# Fitting a nanobody to a bacterial CoA-binding domain protein

How can one binder suit a surface that mixes charged and oily chemistry? The target, a bacterial CoA-binding domain-containing protein, presents arginine-bearing loops, nonpolar helical side chains and acidic groups within one site. A partner has to cover the nonpolar parts while compensating any charge it takes out of water.

Target sequence: MEPQTEEIKQLEGSRTIAVVGFSPRPERPSHYVAKYLQEVGYRIIPVNPTLEEGLGERCYPDLESIPDQIDMVDIFRRSEFVGPVVDSAIEIGAKFVWMQDGVVDEKAAERATASGLSVVMDD

Starting nanobody: EVQLVESGGGLVQPGGSLTLSCAASGFTVRSYFMAWYRQAPGKKRELVAGIASFGMRFYMDSVKGRFTISRDNAKNSVYLQMNSLRAEDTAVYYCAAIPASSDSDSDDNDYWGQGTLVTVSS

This is the structural model for those sequences.
């Protein structure tokens, strides 16, 4: 079995997931991954400054503007933007940060861990 | 140079099976969202199955239970096992590598194969 079960295990500690870089196009990973998580019972809050709504939820321009408590921040941003998103996740008190694509900002991961967040990575 | 090369398409009778293969070079399949898309004549290209870099698999509803996507990291390849094929499965099937980051709604960062034709007919 692929490492899917390890990532799902860490998701069991989360109820509300912010998807940073959410796309309105159903064929894009940041859309269909978010939709799947919503279908299995997580609350998904899309984050994209160009959108007003996604998956039936209000879309916010950034993490700081979300009024709700966020358990996990799921990042679909280019590598140069991962660090700032991680810093925002730390500031809002998220518990988990999920870095996609196997290319990880190791410095940002170290900052998150040092601040008490759990970092979810591919393997 | 990134390349995706599909193979395994062909003519098959309803109820039959085919295995599609996608060999990748120029990048590591484990580091991308790998997916199979299909396009039937007169239709939009649609997602059939995807496998995320972290291993989670996604399927469109009409193929669940019939199709299985898999990844072989040692061979840098992705496969689509298609069972219980139906006439509506007839299409050109494309392998694609989609970056996880989506800071624009552009397809410019996507990589696509040339496609392989699957025809399901009596």
């Amino acid at each position: 079995m692929e490492p899917q079960t390890e990532e799902i295990k860490q998701l069991e500690g989360s109820r509300t997931i912010a998807v940073v870089g959410f796309s309105p196009r159903p064929e894009r990973p940041s859309h269909y991954v978010a939709k799947y998580l919503q279908e299995v019972g997580y609350r998904i809050i899309p984050v994209n400054p160009t959108l007003e709504e996604g998956l039936g939820e209000r879309c916010y321009p950034d993490l700081e503007s979300i009024p709700d408590q966020i358990d996990m921040v799921d990042i679909f941003r280019r590598s140069e933007f991962v660090g700032p998103v991680v810093d925002s996740a730390i500031e809002i008190g998220a518990k988990f940060v999920w870095m996609q694509d196997g290319v990880v900002d190791e410095k940002a991961a170290e900052r998150a861990t040092a601040s008490g967040l759990s970092v979810v990575m591919d393997d | 140079e990134v390349q995706l090369v599909e193979s395994g398409g062909g003519l098959v009778q309803p109820g039959g099976s085919l295995t599609l293969s996608c060999a990748a070079s120029g990048f590591t399949v484990r580091s991308y969202f790998m997916a199979w898309y299909r396009q039937a004549p007169g239709k939009k290209r649609e997602l059939v199955a995807g496998i995320a870099s972290f291993g989670m698999r996604f399927y469109m509803d009409s193929v669940k239970g019939r199709f299985t996507i898999s990844r072989d990291n040692a061979k840098n390849s992705v496969y689509l096992q298609m069972n219980s094929l139906r006439a509506e499965d007839t299409a050109v099937y494309y392998c694609a590598a989609i970056p996880a980051s989506s800071d624009s709604d552009s397809d410019d960062n996507d990589y696509w194969g040339q496609g392989t034709l699957v025809t399901v007919s009596s």

All structures and outcomes here are a model's predictions, plausible but untested by experiment. Numbering runs sequentially along each chain and follows no antibody scheme. Every swap is in the binder, whose recognition loops are CDR1, CDR2 and CDR3.

## Trial 1: F58D and S101A

What happens with F58D in CDR2 and S101A in CDR3? Predicted binding is reduced, and the starting design stays. Binder Phe58 rested against target Tyr32, Val33 and Tyr36, and binder Ser101 against target Arg77 and Arg78. The variant cannot be placed reliably. A charge probably suits that nonpolar patch poorly, though either swap could contribute.

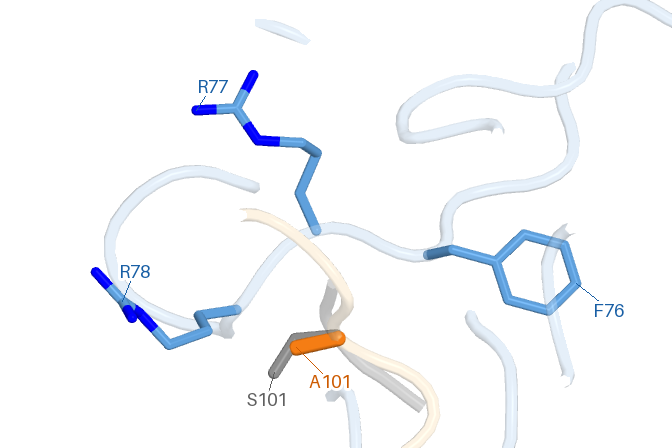
S101A is shown near target Phe76, Arg77 and Arg78, with the old side chain gray, the new one orange and target residues blue. The close-ups each come from a single predicted structure, whose polar contacts are dashed; the description keeps to bonds found in a majority of the models.

## Trial 2: S102D

What does an extra CDR3 acid, S102D, do? Predicted binding is essentially unchanged, so the swap is dropped. Binder Ser102 shared a backbone hydrogen bond with target Phe76. Aspartate instead forms a salt bridge with target Arg28 and hydrogen bonds with target Ser30. These gains may only offset the lost bond and the cost of dehydrating a charge.

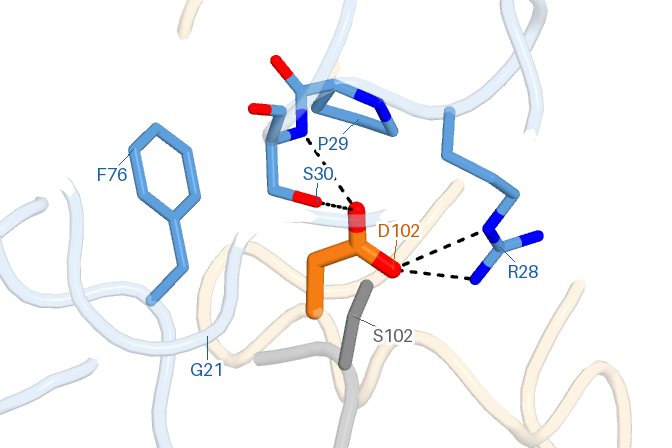
S102D is shown with target Arg28, Ser30 and Phe76.

## Trial 3: R30S and I98E

How do R30S in CDR1 and I98E in CDR3 fare together? Predicted affinity is lower, and neither is kept. Binder Arg30 formed salt bridges with target Asp122 and Asp123, while binder Ile98 lay against target Pro29. No dependable arrangement emerges for the variant. Glutamate is plausibly a poor partner for proline's nonpolar ring, but its effect is not isolated.

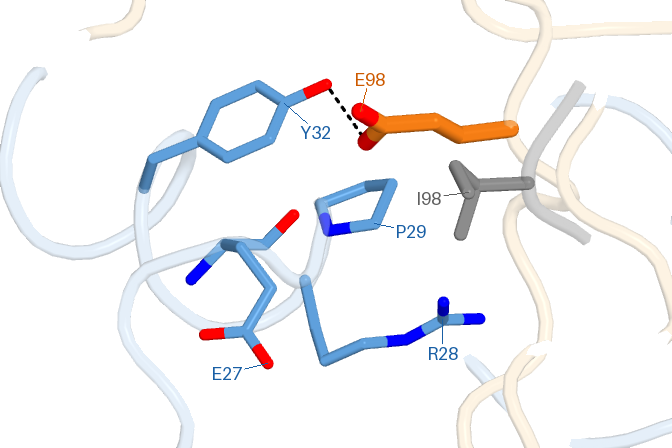
I98E is shown with target Glu27, Arg28, Pro29 and Tyr32.

## Trial 4: R30S and F54Y

What if R30S comes with F54Y in CDR2? Predicted binding is improved, making this the best design so far. Binder Ser30 gives up the arginine's salt bridges and finds no lasting partner. Binder Tyr54 keeps phenylalanine's packing against target Glu7 and Trp98, extends it to Gln100 and Asp101, and hydrogen-bonds to Gln100. Tyrosine's hydroxyl seems suited to this partly polar spot, although neither swap is tested alone.

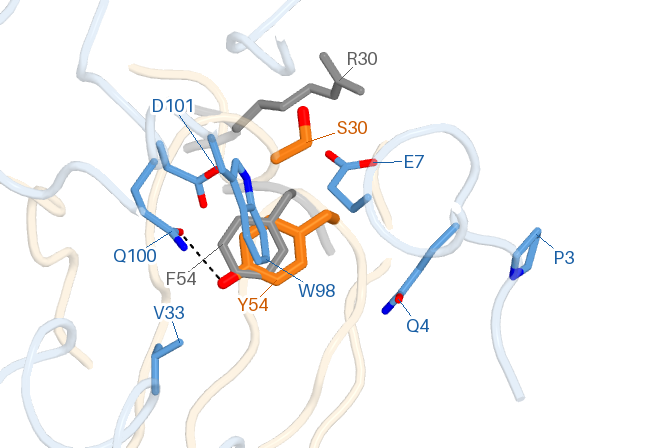
F54Y and R30S are shown with target Glu7, Trp98, Gln100 and Asp101.

## Trial 5: Y54L and S104D

What follows from Y54L plus S104D in CDR3? Predicted affinity is about the same, and the pair is set aside. Binder Leu54 loses the hydrogen bond to target Gln100 and only grazes target Gln4, Glu7 and Trp98. Binder residue 104 shifts from brushing target Arg25 to brushing Arg78, and binder Ser101 gains packing against target Arg77. Gains in CDR3 might mask a loss in CDR2.

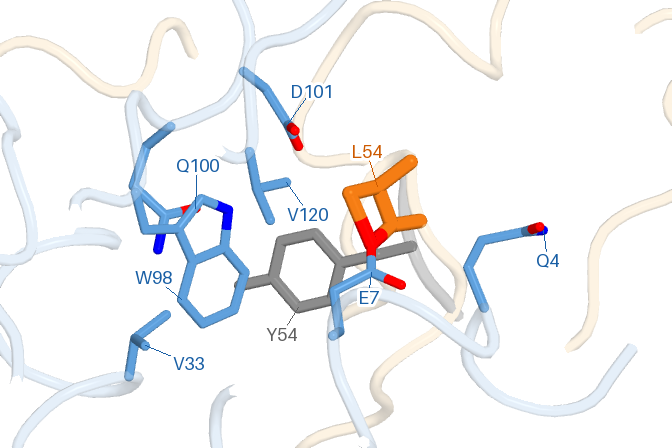
Y54L is shown with target Gln4, Glu7, Trp98 and Gln100.

## Trial 6: A52S and Y54G

How does the design respond to A52S and Y54G in CDR2? The predicted effect is negative, so both are discarded. Binder Ala52 only skimmed target Asp101, whereas binder Tyr54 was well engaged around target Trp98 and Gln100. The variant's placement is uncertain. Glycine has no side chain to fill that space and may loosen the loop, making it the likelier cause.

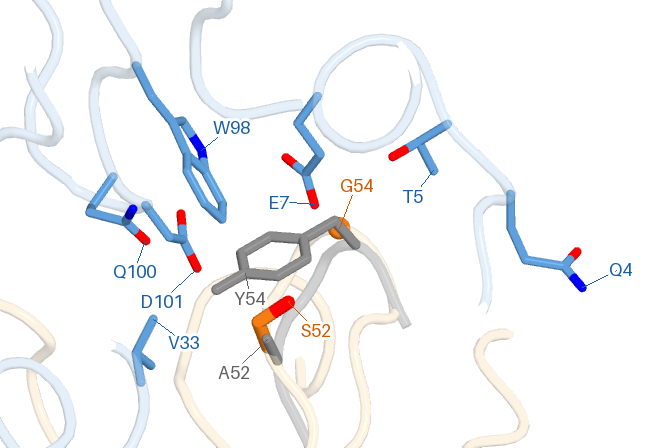
Y54G and A52S are shown with target Trp98, Gln100 and Asp101.

## Trial 7: S106G

What does S106G do in CDR3? It is predicted to strengthen binding and is carried forward. Binder Ser106 lightly touched target Arg28, and glycine has no persistent contact. Elsewhere, binder Phe33 gains packing with target Gln100, binder Ser102 meets target Gly21, and binder Asp103 hydrogen-bonds to target Ser23.

Salt bridges disappear between binder Asp103 and target Arg77, and between binder Asp107 and target Arg25 and Arg28. Glycine permits backbone angles that other residues disfavor, so the loop may settle more comfortably despite those losses.

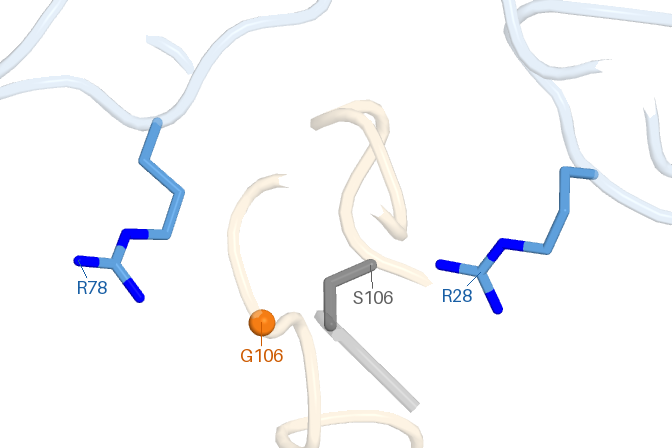
S106G is shown with target Arg28 and Arg78.

## Trial 8: S102D

How does S102D behave in the glycine-containing loop? Predicted binding is reduced, and serine stays. Binder Asp102 keeps the backbone bond to target Phe76 but trades contacts with target Gly21 for hydrogen bonds to Ser23 and Ser30 and a salt bridge with Arg28. Binder Asp103 moves from target Ser23 and Arg25 to Arg77 and Arg78, while binder Asp105 loses its packing against Arg77. The contacts do not clearly explain the decline.

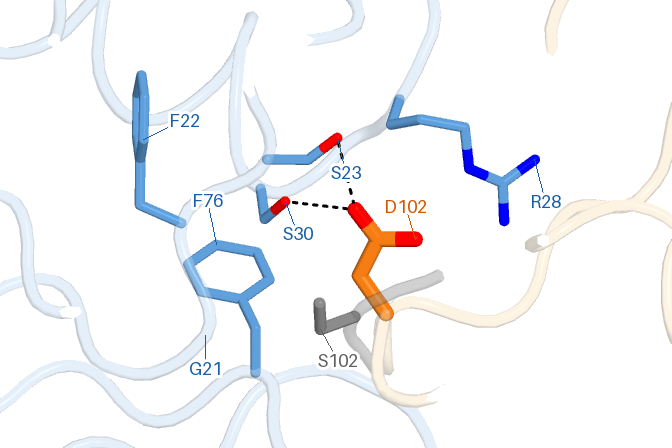
S102D is shown with target Gly21, Ser23, Arg28, Ser30 and Phe76.

## Trial 9: V29F and S102D

What happens when V29F in CDR1 accompanies S102D? Predicted affinity is far higher, and both swaps enter the best design so far. Binder Asp102 leaves serine's partners, target Gly21 and Phe76, to hydrogen-bond with target Ser23 and form salt bridges with Arg25 and Arg28. Binder Asp103 turns toward target Arg77, and binder Ser31 gains a hydrogen bond to target Asp122.

Only V29F separates this variant from that of trial 8, yet neither valine nor phenylalanine steadily touches the target. The larger side chain may act indirectly by shaping CDR1. Whether it would help without S102D is unknown.

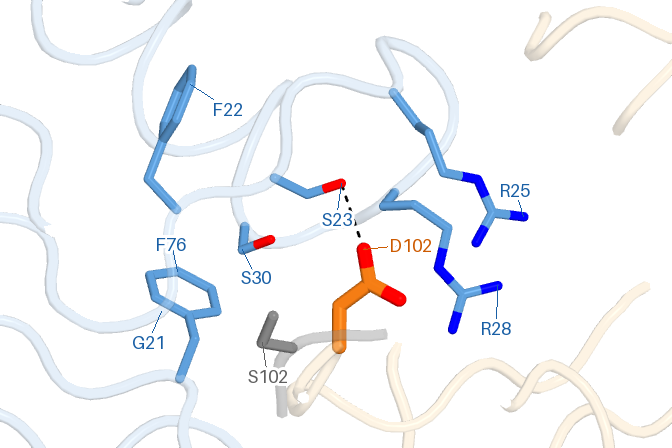
S102D is shown with target Ser23, Arg25 and Arg28.

## Trial 10: M56K and R57H

What is the effect of M56K and R57H in CDR2? Predicted binding is greatly reduced, and neither is retained. Binder Met56 leaned on target Tyr36, which binder Arg57 scarcely reached. The model finds no convincing fit for the variant. Lysine may put a charge where methionine supplied nonpolar packing, though histidine could also contribute.

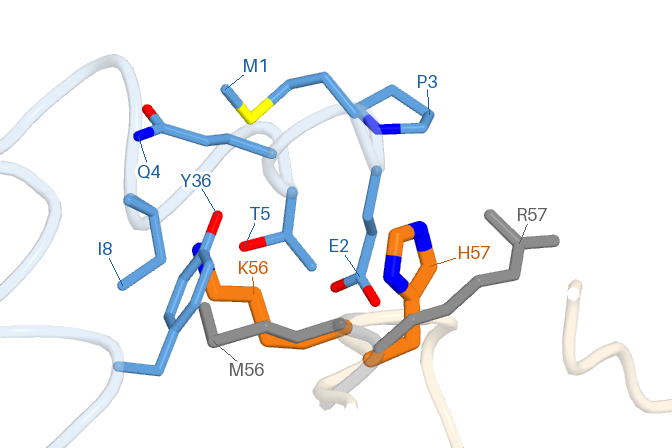
M56K and R57H are laid onto the earlier design's pose, near target Thr5, Ile8 and Tyr36.

## Trial 11: S53N and Y54L

How does Y54L fare beside S53N? The pair is predicted to weaken binding sharply and is dropped. Binder Ser53 hydrogen-bonded to target Asp101 through both backbone and side chain, while binder Tyr54 bonded to target Gln100. The new contacts cannot be assigned with confidence. Leucine was tolerated in trial 5, which casts suspicion on the bulkier asparagine, but the surrounding sequence also differs.

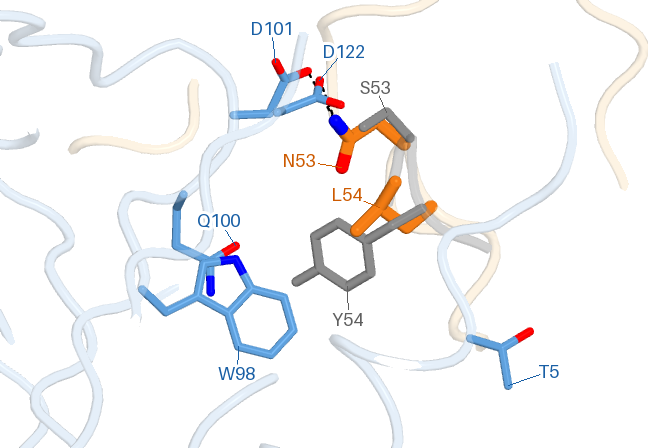
Y54L and S53N are shown with target Trp98, Gln100 and Asp101.

## Trial 12: Y54N

What does Y54N do alone? Predicted affinity is far lower, so tyrosine stays. Binder Tyr54 covered target Trp98, Gln100 and Asp101, and the variant has no trustworthy placement. Asparagine can form hydrogen bonds but is short and polar. Together with the glycine and leucine trials, this suggests that nonpolar bulk matters here.

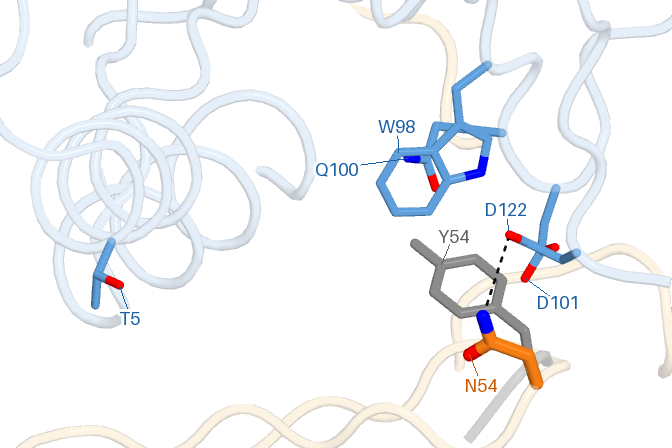
Y54N is shown with target Trp98, Gln100 and Asp101.

## Trial 13: S31D and F33L

What comes of S31D and F33L in CDR1? The predicted effect is strongly negative, and both are rejected. Binder Ser31 hydrogen-bonded to target Asp122, while binder Phe33 spanned target Pro29, Tyr32, Val33, Gln100 and Asp101. How the variant would sit is unclear. Aspartate may repel the target's acid, and leucine may underfill the ring's space, but the two effects cannot be separated.

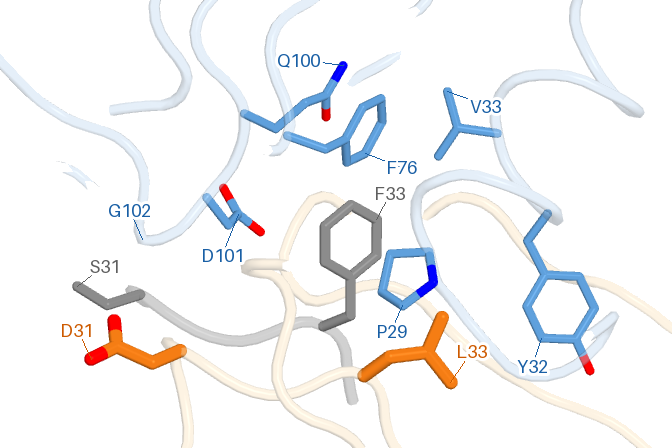
F33L and S31D are shown with target Pro29, Tyr32, Val33 and Gln100.

## Trial 14: S104A

What does removing a CDR3 hydroxyl through S104A do? Predicted binding is reduced, and serine is retained. Binder Ser104 only brushed target Arg78, and alanine makes no stable contact. However, binder Asp102 loses its hydrogen bond to target Ser23 and its packing against Ser23 and Arg28. The serine may support the loop shape that positions this aspartate.

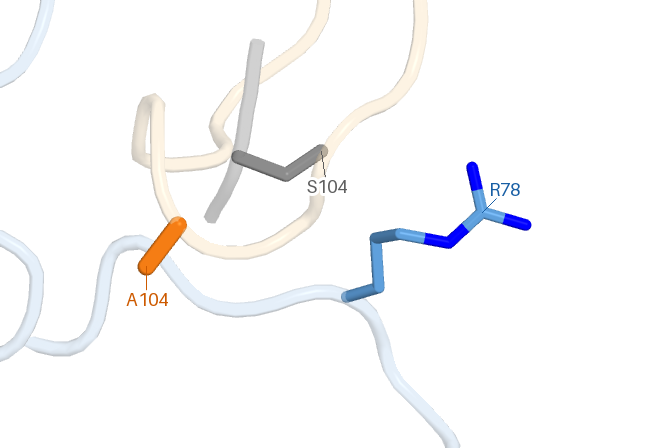
S104A is shown with target Arg78.

## Trial 15: M56D and D107Y

How do M56D in CDR2 and D107Y in CDR3 combine? Predicted affinity is much lower, so neither is adopted. Binder Met56 lay against target Tyr36, and binder Asp107, in the best design so far, again paired with target Arg25 and Arg28. The modelled complex is too uncertain to interpret. Charging a nonpolar contact and removing an acid beside arginines could each be costly.

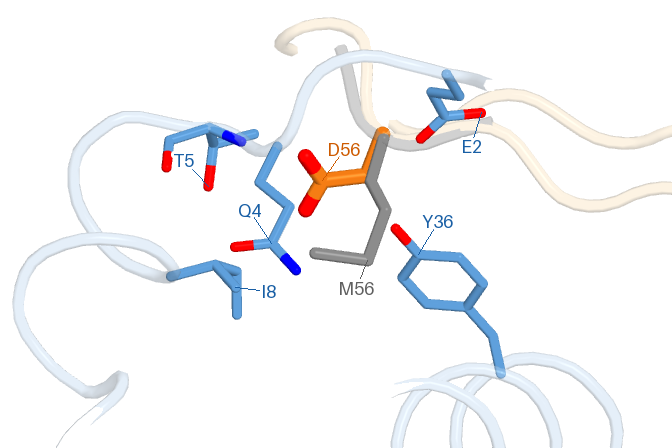
M56D is laid onto the earlier design's pose, near target Thr5, Ile8 and Tyr36.

## Trial 16: F58M and G106Q

What results from F58M in CDR2 with G106Q in CDR3? They are predicted to weaken binding greatly and are not kept. Binder Met58 still meets target Tyr32 and Tyr36 but loses phenylalanine's contact with Val33. Binder Gln106, like glycine, has no regular partner, yet binder Asp102 shifts its hydrogen bonding from target Ser23 to Ser30 and Phe76. Poorer helix coverage, an altered loop or both may be responsible.

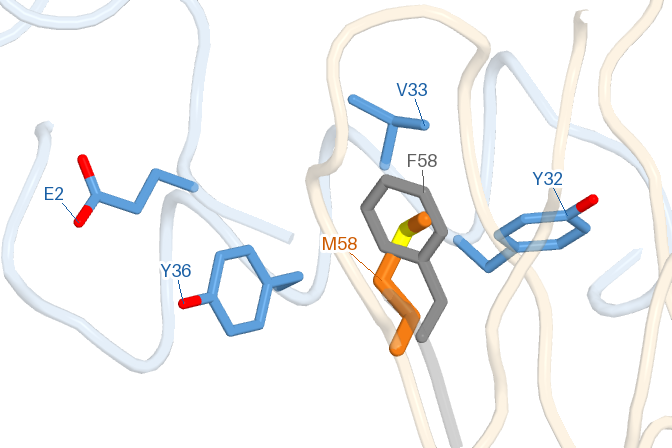
F58M is shown with target Tyr32, Val33 and Tyr36.

## The resulting design

The overall best design comes from trial 9 and carries V29F, R30S, F54Y, S102D and S106G. Its predicted binding is greatly improved over the start, and its interface is modelled with moderate confidence.

Final sequence: EVQLVESGGGLVQPGGSLTLSCAASGFTFSSYFMAWYRQAPGKKRELVAGIASYGMRFYMDSVKGRFTISRDNAKNSVYLQMNSLRAEDTAVYYCAAIPASDDSDGDDNDYWGQGTLVTVSS

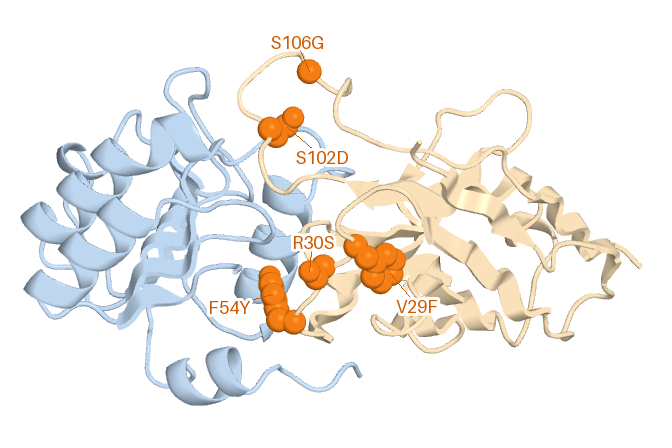
The whole final complex is shown with the target pale blue, the binder pale orange and side chains that differ from the start as orange spheres.

## What this target wants from a binder

The predictions favor nonpolar cover for the target's helical face: aromatic rings at binder positions 33 and 58 over target Tyr32 and Val33, binder Met56 against target Tyr36, and binder Ile98 against target Pro29. These preferences are inferred from paired swaps. Binder position 54 appears to need bulk beside target Trp98, with tyrosine also supplying a hydrogen bond. Small hydroxyl side chains at binder positions 31 and 53 suit target Asp122 and Asp101.

Facing target Arg25, Arg28 and Arg77, the favored CDR3 has aspartates at 102, 103, 107 and 110, although S102D is part of a gain only alongside V29F. Binder Phe29, Ser104 and Gly106 matter with little or no direct contact, probably through loop shape.

The predictions argue against charging the nonpolar contacts, placing glycine or asparagine at binder position 54, or assuming that an extra salt bridge will help regardless of the loop that carries it.